Fitting a nanobody to a helical patch on a phage protein

How does a binder grip a surface that is both acidic and greasy? On this phage protein from Andrewesvirinae, one helix presents the glutamates E11, E14 and E19 among T15, V17 and A18, with F57 and V60 nearby. Carboxylates need water or polar partners, while nonpolar groups favor burial, and here the two lie side by side.

Target: MVKTTNKQFMENLETSVAEGNNVKVHYENKYKNAVMIINGEVKEVTDNIELGQIRQFEQVIELVIAY

Starting nanobody: EVQLLESGGGLVQAGDSLRLSCAASGRTSSIFYMGWFRQAPGKEREFVAAILWRTGRTYYADSVKGRFTISRDNAKNTVYLQMNSLKPEDTAIYYCAADTEFGSISERLKKGFNYWGQGTQVTVSS

This is the structural model for those sequences.
């Protein structure tokens, strides 16, 4: 598990989608943080990320939002 | 709406190099992939190379790996195809394409990229 910047998190999300991986993002709305899980393994975390950045990919990832 | 303009095609000898360019205009912020395809006479259009626009990750057909390089200039909304060690079998019309749908490269190649240029002829003589 690696802590990343928002930019790095989004680039890795896009790359993982492009490579056909099973991508799940768990988003905690109260704290504005996210965990990326690739093929069942927790890979990356970030904080201070806006839901809108992640939500644009909701059709191609599994997005779980905790309120 | 994305519009694509290719340039750089021509007639060269086997072993030569050639660089193709493709400038994108219109709603370029929606581009997820850009890529190059080619169609030789009597053959189906085939994939050559693609680039994941925002990250720079690249994908190549086996027939061109090690010889061709796709690259981008985000400031100019332009993608390039550097073609080295050209062979007569590389003779084709080369098309620039852009895709605005999210998905894996395999899925998008099967479904088809949704914006296409007019094509530029590359002819490699022996």
């Amino acid at each position: 598990m690696v802590k990343t910047t928002n930019k790095q998190f989004m680039e890795n999300l896009e790359t993982s989608v492009a490579e056909g991986n099973n991508v799940k993002v768990h988003y905690e709305n109260k704290y504005k943080n996210a965990v990326m899980i690739i093929n069942g393994e927790v890979k990356e975390v970030t904080d201070n990320i806006e839901l809108g950045q992640i939500r644009q990919f909701e059709q191609v990832i599994e997005l779980v939002i905790a309120y | 709406e994305v519009q694509l303009l290719e340039s750089g095609g021509g007639l060269v000898q086997a072993g030569d190099s050639l660089r193709l360019s493709c400038a994108a205009s219109g709603r370029t912020s929606s581009i997820f992939y850009m890529g190059w395809f080619r169609q030789a006479p009597g053959k189906e259009r085939e994939f050559v190379a693609a680039i994941l626009w925002r990250t720079g990750r690249t994908y190549y057909a086996d027939s061109v790996k090690g010889r061709f390089t796709i690259s981008r200039d985000n400031a100019k909304n332009t993608v390039y195809l550097q073609m080295n060690s050209l062979k007569p079998e590389d003779t084709a019309i080369y098309y620039c394409a852009a895709d605005t749908e999210f998905g894996s490269i395999s899925e998008r190649l099967k479904k088809g990229f949704n914006y296409w240029g007019q094509g530029t002829q590359v002819t490699v003589s022996s």

Residues are numbered sequentially along each chain, not by an antibody scheme. All structures and binding changes here are computational predictions, not observations. Every mutation is in the binder, and each design is compared with its parent, the best design so far.

1. We begin with L52I and F102G. In CDR2, L52 rests against target E14, T15 and A18, while F102 in CDR3 covers target Q56, F57 and V60. Would this pair make a poorer binder? Yes, a much poorer one is predicted, with no reliable docked arrangement. Glycine removes an entire ring and isoleucine moves a branch toward the backbone, so either could be responsible.

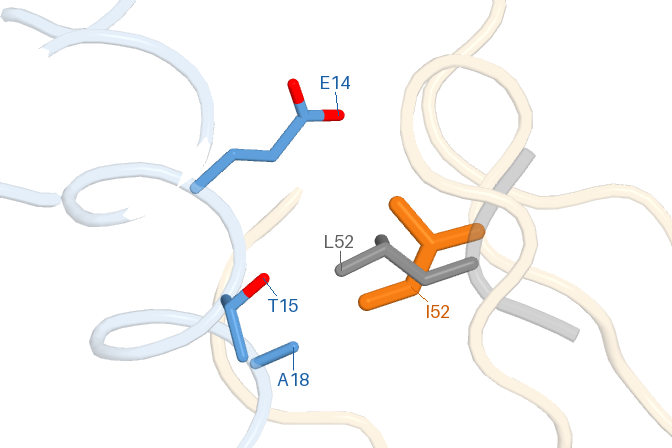
L52I beside target E14, T15 and A18, with the old side chain gray, the new one orange and target residues blue. In every panel, a dashed line is a polar contact in that particular model; the text follows the consensus of the predictions, so the two can differ.

2. Next come T55V and Y59H in CDR2, where T55 touches target E11 and Y59 touches target E19. Do they weaken or strengthen the predicted association? They weaken it greatly, leaving the binder's placement uncertain. One removes a hydroxyl and the other brings a smaller, more polar ring, but this design cannot separate their effects.

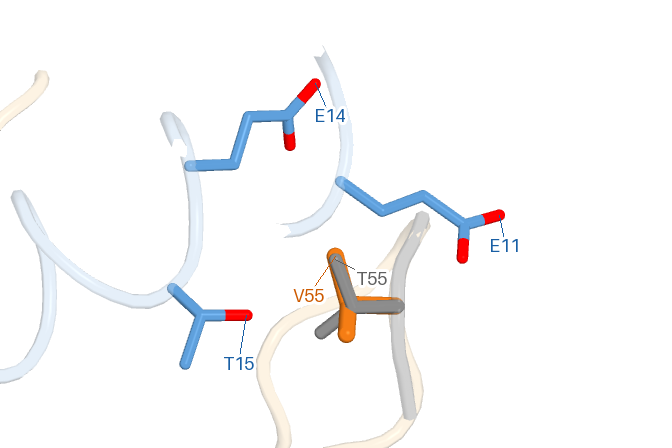
T55V near target E11, E14 and T15.

3. Y59K replaces the ring lying against target E19 with a flexible, positively charged chain. How well does the binder do now? Probably less well than before. The modelled lysine finds no lasting partner, which suggests that a nearby opposite charge is no substitute for the ring's broad surface.

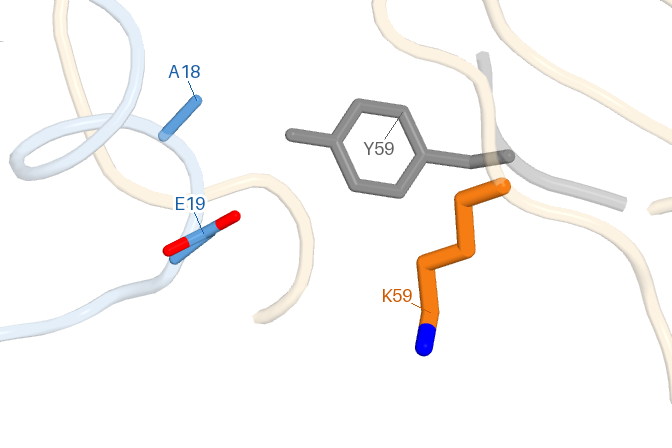
Y59K with target A18 and E19.

4. Take L52N with I105L. L52 contacts target E14, T15 and A18, and I105 in CDR3 shares a backbone hydrogen bond with target A18. Gain, loss, or wash? A large predicted loss, without a dependable complex. A polar amide may suit the methyl of A18 poorly, though leucine could also disturb CDR3.

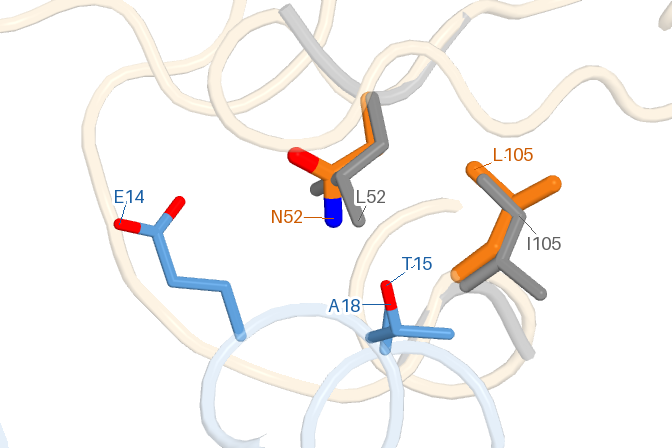
L52N and I105L, laid onto the parent's pose, with target E14, T15 and A18.

5. S104 in CDR3 only grazes target V17, A18, E19 and G20. Suppose S104T were present: would binding suffer? Yes, severely, according to the prediction, and no trustworthy pose emerges. Threonine adds just a methyl group, so the space may be tight, or the loop may resist branching near its backbone.

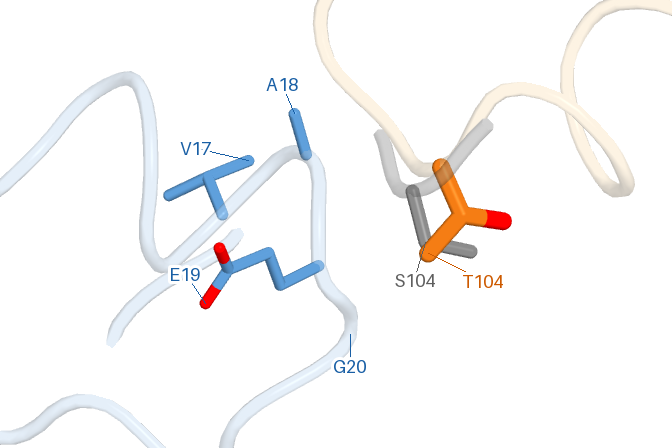
S104T beside target V17, A18, E19 and G20.

6. Y33 in CDR1 leans on target A18, and binder R57 in CDR2 forms a salt bridge with target E19. Do Y33E and R57Y together weaken or strengthen the association? The model has it much weaker and cannot place the binder with confidence. Adding an acid and removing a base plausibly both work against binding to an acidic helix.

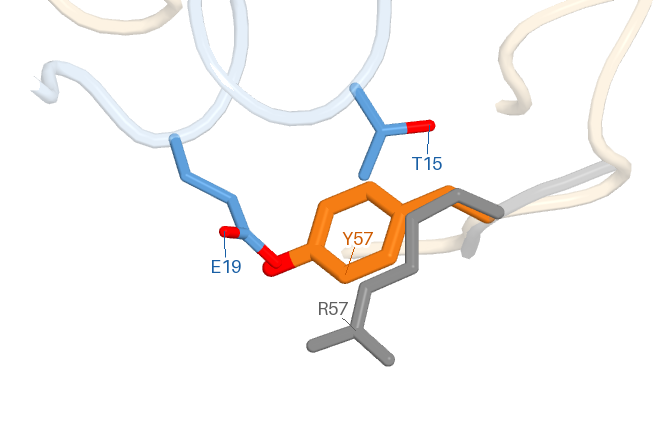
Binder R57Y near target T15 and E19.

7. Now T55V comes alone, at the position touching target E11. How well does this design bind? Probably better than before, so it becomes the parent. Valine keeps that contact, while binder F32 reaches target V17 and binder R57 lies closer along target E19. The gain may reflect this subtle reseating, and it points to Y59H, alone or in combination, as the trouble in design 2.

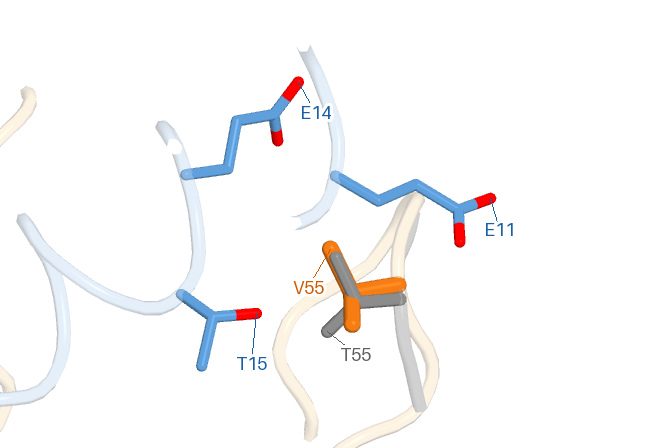
T55V alongside target E11, E14 and T15.

8. G103 in CDR3 brushes target V17, A18 and V60. Is G103S a gain, a loss, or a wash? A predicted wash, and the parent stays. Serine still skims V17 and A18, and binder Y59 settles against target E19. A small side chain apparently fits here but offers little.

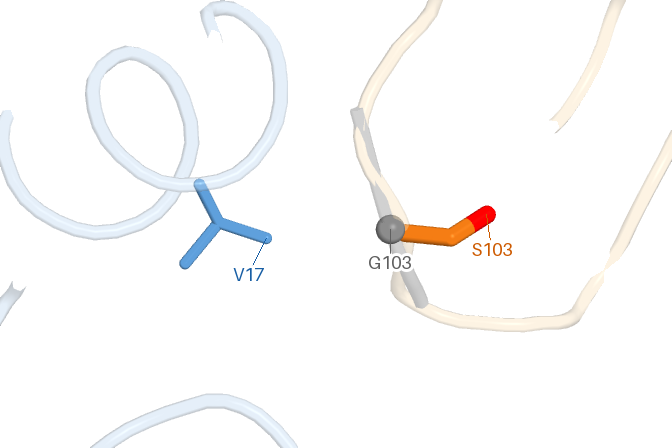
G103S next to target V17.

9. Suppose S104M lengthened the serine that lightly meets target V17 through G20. Would the binder be poorer? Yes, far poorer in the prediction. Methionine presses against target E19 and G20, and binder F32 gains target A18. However, binder Y33 loses A18, L52 loses target T15, and the backbone hydrogen bond from I105 disappears. As with threonine, extra bulk seems more than this spot can hold.

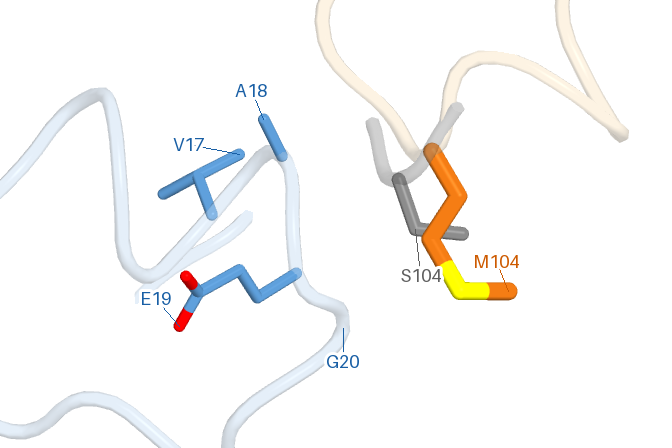
S104M with target V17, A18, E19 and G20.

10. In this parent, Y59 only skims target A18 and E19, and I105 makes its backbone bond to target A18. Do Y59F and I105E weaken or strengthen the association? They do neither in the model, and are not kept. Phenylalanine rests on A18, while binder L52 and F102 gain contacts and F32 and Y33 lose some. Glutamate preserves the hydrogen bond, understandably, since that bond uses no side-chain atoms.

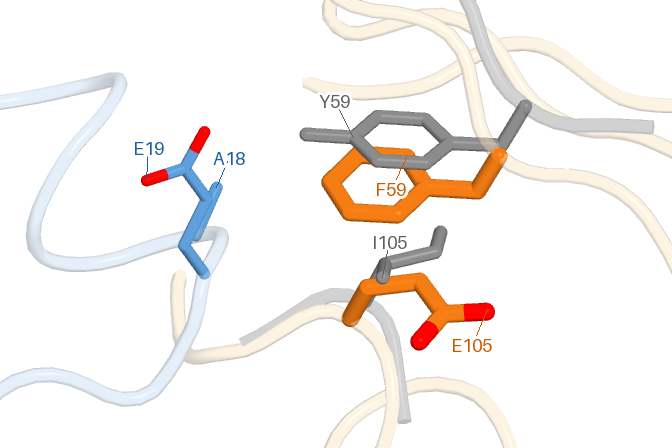
Y59F and I105E near target A18 and E19.

11. Y59F, at the same light contact with target A18 and E19, now comes with S106R, at a CDR3 position with no regular target partner. How well does this design bind? Probably better, and both mutations carry forward. F59 covers A18, binder L52 gains target E14, and binder F32 leaves target V17. R106 makes no persistent contact, though its charge could attract the acidic patch from a distance. Neither mutation is tested alone, so the credit stays shared.

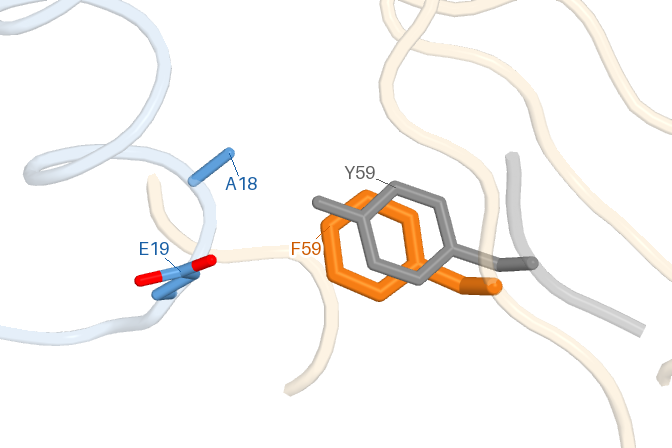
Y59F beside target A18 and E19.

12. R54 in CDR2 forms a salt bridge with target E14. What of R54L: gain, loss, or wash? A large computed loss. Leucine hardly reaches E14, and binder F32 loses it too, although binder F102 picks up target E14, V17 and A18. Those nonpolar contacts apparently cannot replace the charge pair.

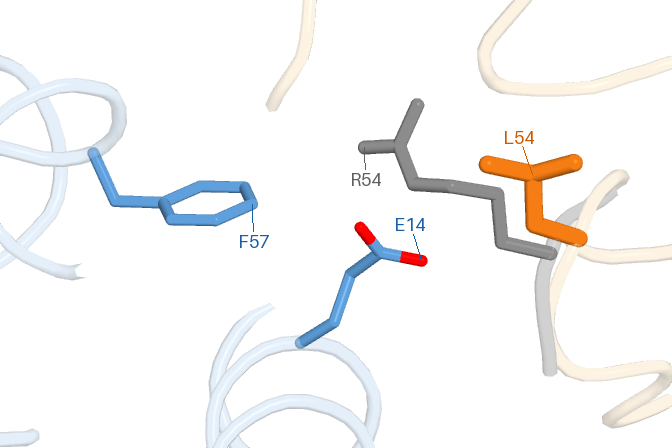
R54L with target E14 and F57.

13. Y33 lies against target A18, and G103 sits at the edge of target V17, A18 and V60. With Y33H and G103N, would we have a poorer binder? Yes, a far poorer one is expected, and no convincing complex forms. Both put polar groups near nonpolar surface, and asparagine may crowd the loop, but the blame cannot be divided.

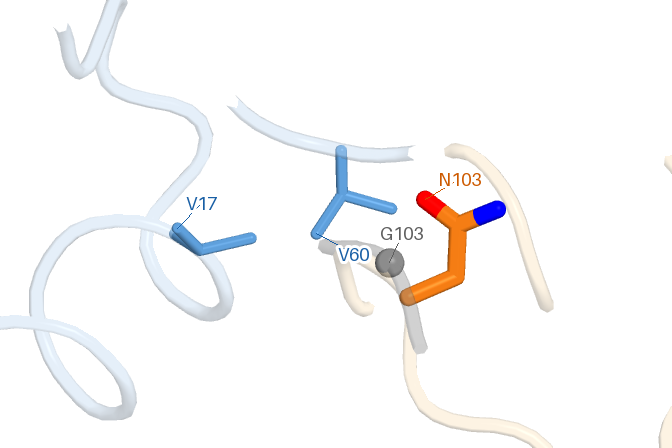
G103N near target V17 and V60.

14. R54T puts a short polar residue in place of the arginine paired with target E14. Does it weaken or strengthen the association? It weakens it, by the model's account. Threonine makes only glancing contact with E14. Since leucine also falls short, arginine's charge and reach are probably what matter.

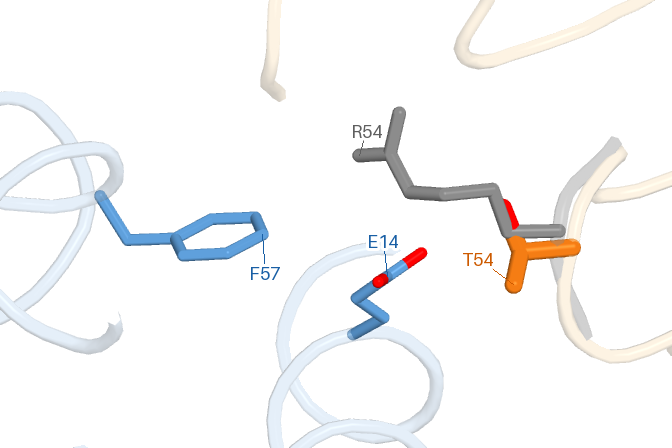
R54T with target E14 and F57.

15. Consider Y33F, on the ring against target A18, with R57K, at the salt bridge to target E19. How well does the binder do? Probably about as well as before, so the parent stands. F33 keeps the contact and K57 keeps the bridge, suggesting that a ring and a positive charge are the useful features.

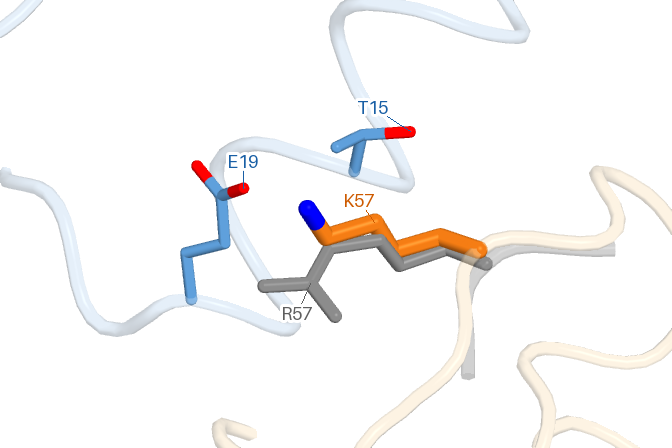
Binder R57K beside target T15 and E19.

16. V55 now touches target E11 and E14, and V55T restores the original residue. Gain, loss, or wash? A predicted wash, so valine remains. Threonine retains E11 and trades the E14 contact for a hydrogen bond to target T15. That exchange may be roughly even, and valine's earlier advantage seems to depend on its surroundings.

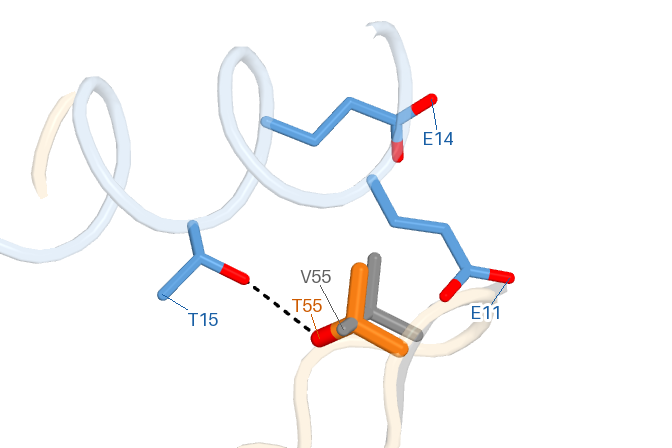
V55T among target E11, E14 and T15.

17. Suppose L52Y enlarged the leucine nestled against target E14, T15 and A18. Would binding be poorer? Yes, the prediction is poorer. Tyrosine hydrogen-bonds to E14 and still touches A18, but leaves T15. Binder F102 gains target E14 and V17, while binder F32 loses E14 and Y33 loses A18. The larger ring probably displaces its neighbors at a cost the new bond cannot repay.

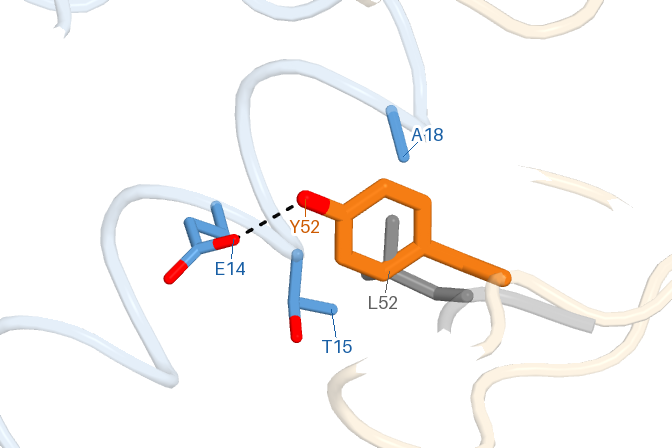
L52Y against target E14, T15 and A18.

18. In CDR1, F32 touches target E14 and F57, and Y33 touches target A18. Do F32W and Y33F weaken or strengthen the predicted association? They strengthen it, and both are kept. W32 spans target E14, V17, A18 and F57, while F33 stays on A18. The broader indole is a plausible cause, although it is never tested without Y33F.

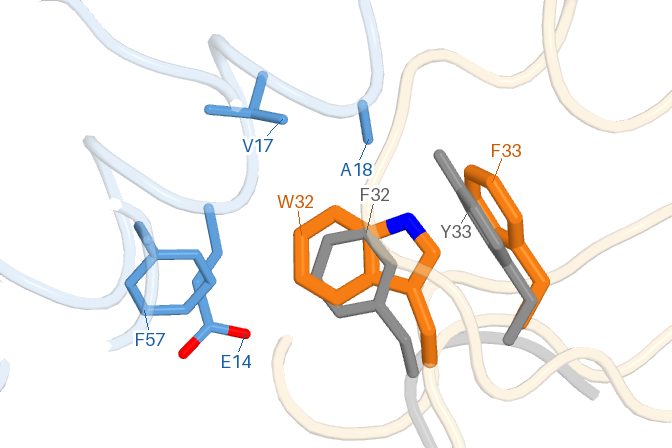
F32W and Y33F with target E14, V17, A18 and F57.

The best design carries F32W, Y33F, T55V, Y59F and S106R. It is predicted to bind far better than the starting nanobody, through a confidently modelled interface.

Final nanobody: EVQLLESGGGLVQAGDSLRLSCAASGRTSSIWFMGWFRQAPGKEREFVAAILWRVGRTFYADSVKGRFTISRDNAKNTVYLQMNSLKPEDTAIYYCAADTEFGSIRERLKKGFNYWGQGTQVTVSS

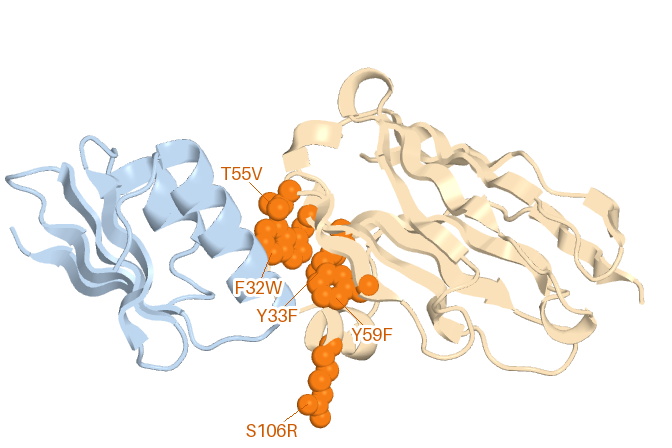
The final complex, with the target pale blue, the binder pale orange and side chains that differ from the start as orange spheres.

So what does this target want? The predictions favor nonpolar cover around target A18, supplied by binder W32, F33, L52 and F59, with W32 extending to target V17 and F57, and binder F102 covering target F57 and V60. They favor long, positive side chains for the glutamates: arginine at binder position 54 for target E14, and arginine or possibly lysine at 57 for target E19. Binder position 55 suits a small branched residue beside target E11, and R106 accompanies a gain without a direct contact.

In CDR3, the predictions favor glycine or serine at 103 and serine at 104, next to the backbone hydrogen bond between binder 105 and target A18. They disfavor enlarging 104, removing the charge at 54, and putting tyrosine at 52 or lysine at 59. Histidine at 33 or 59, glutamate at 33, asparagine at 52 or 103, and loss of the F102 ring also deserve caution, though that evidence comes only from paired mutations.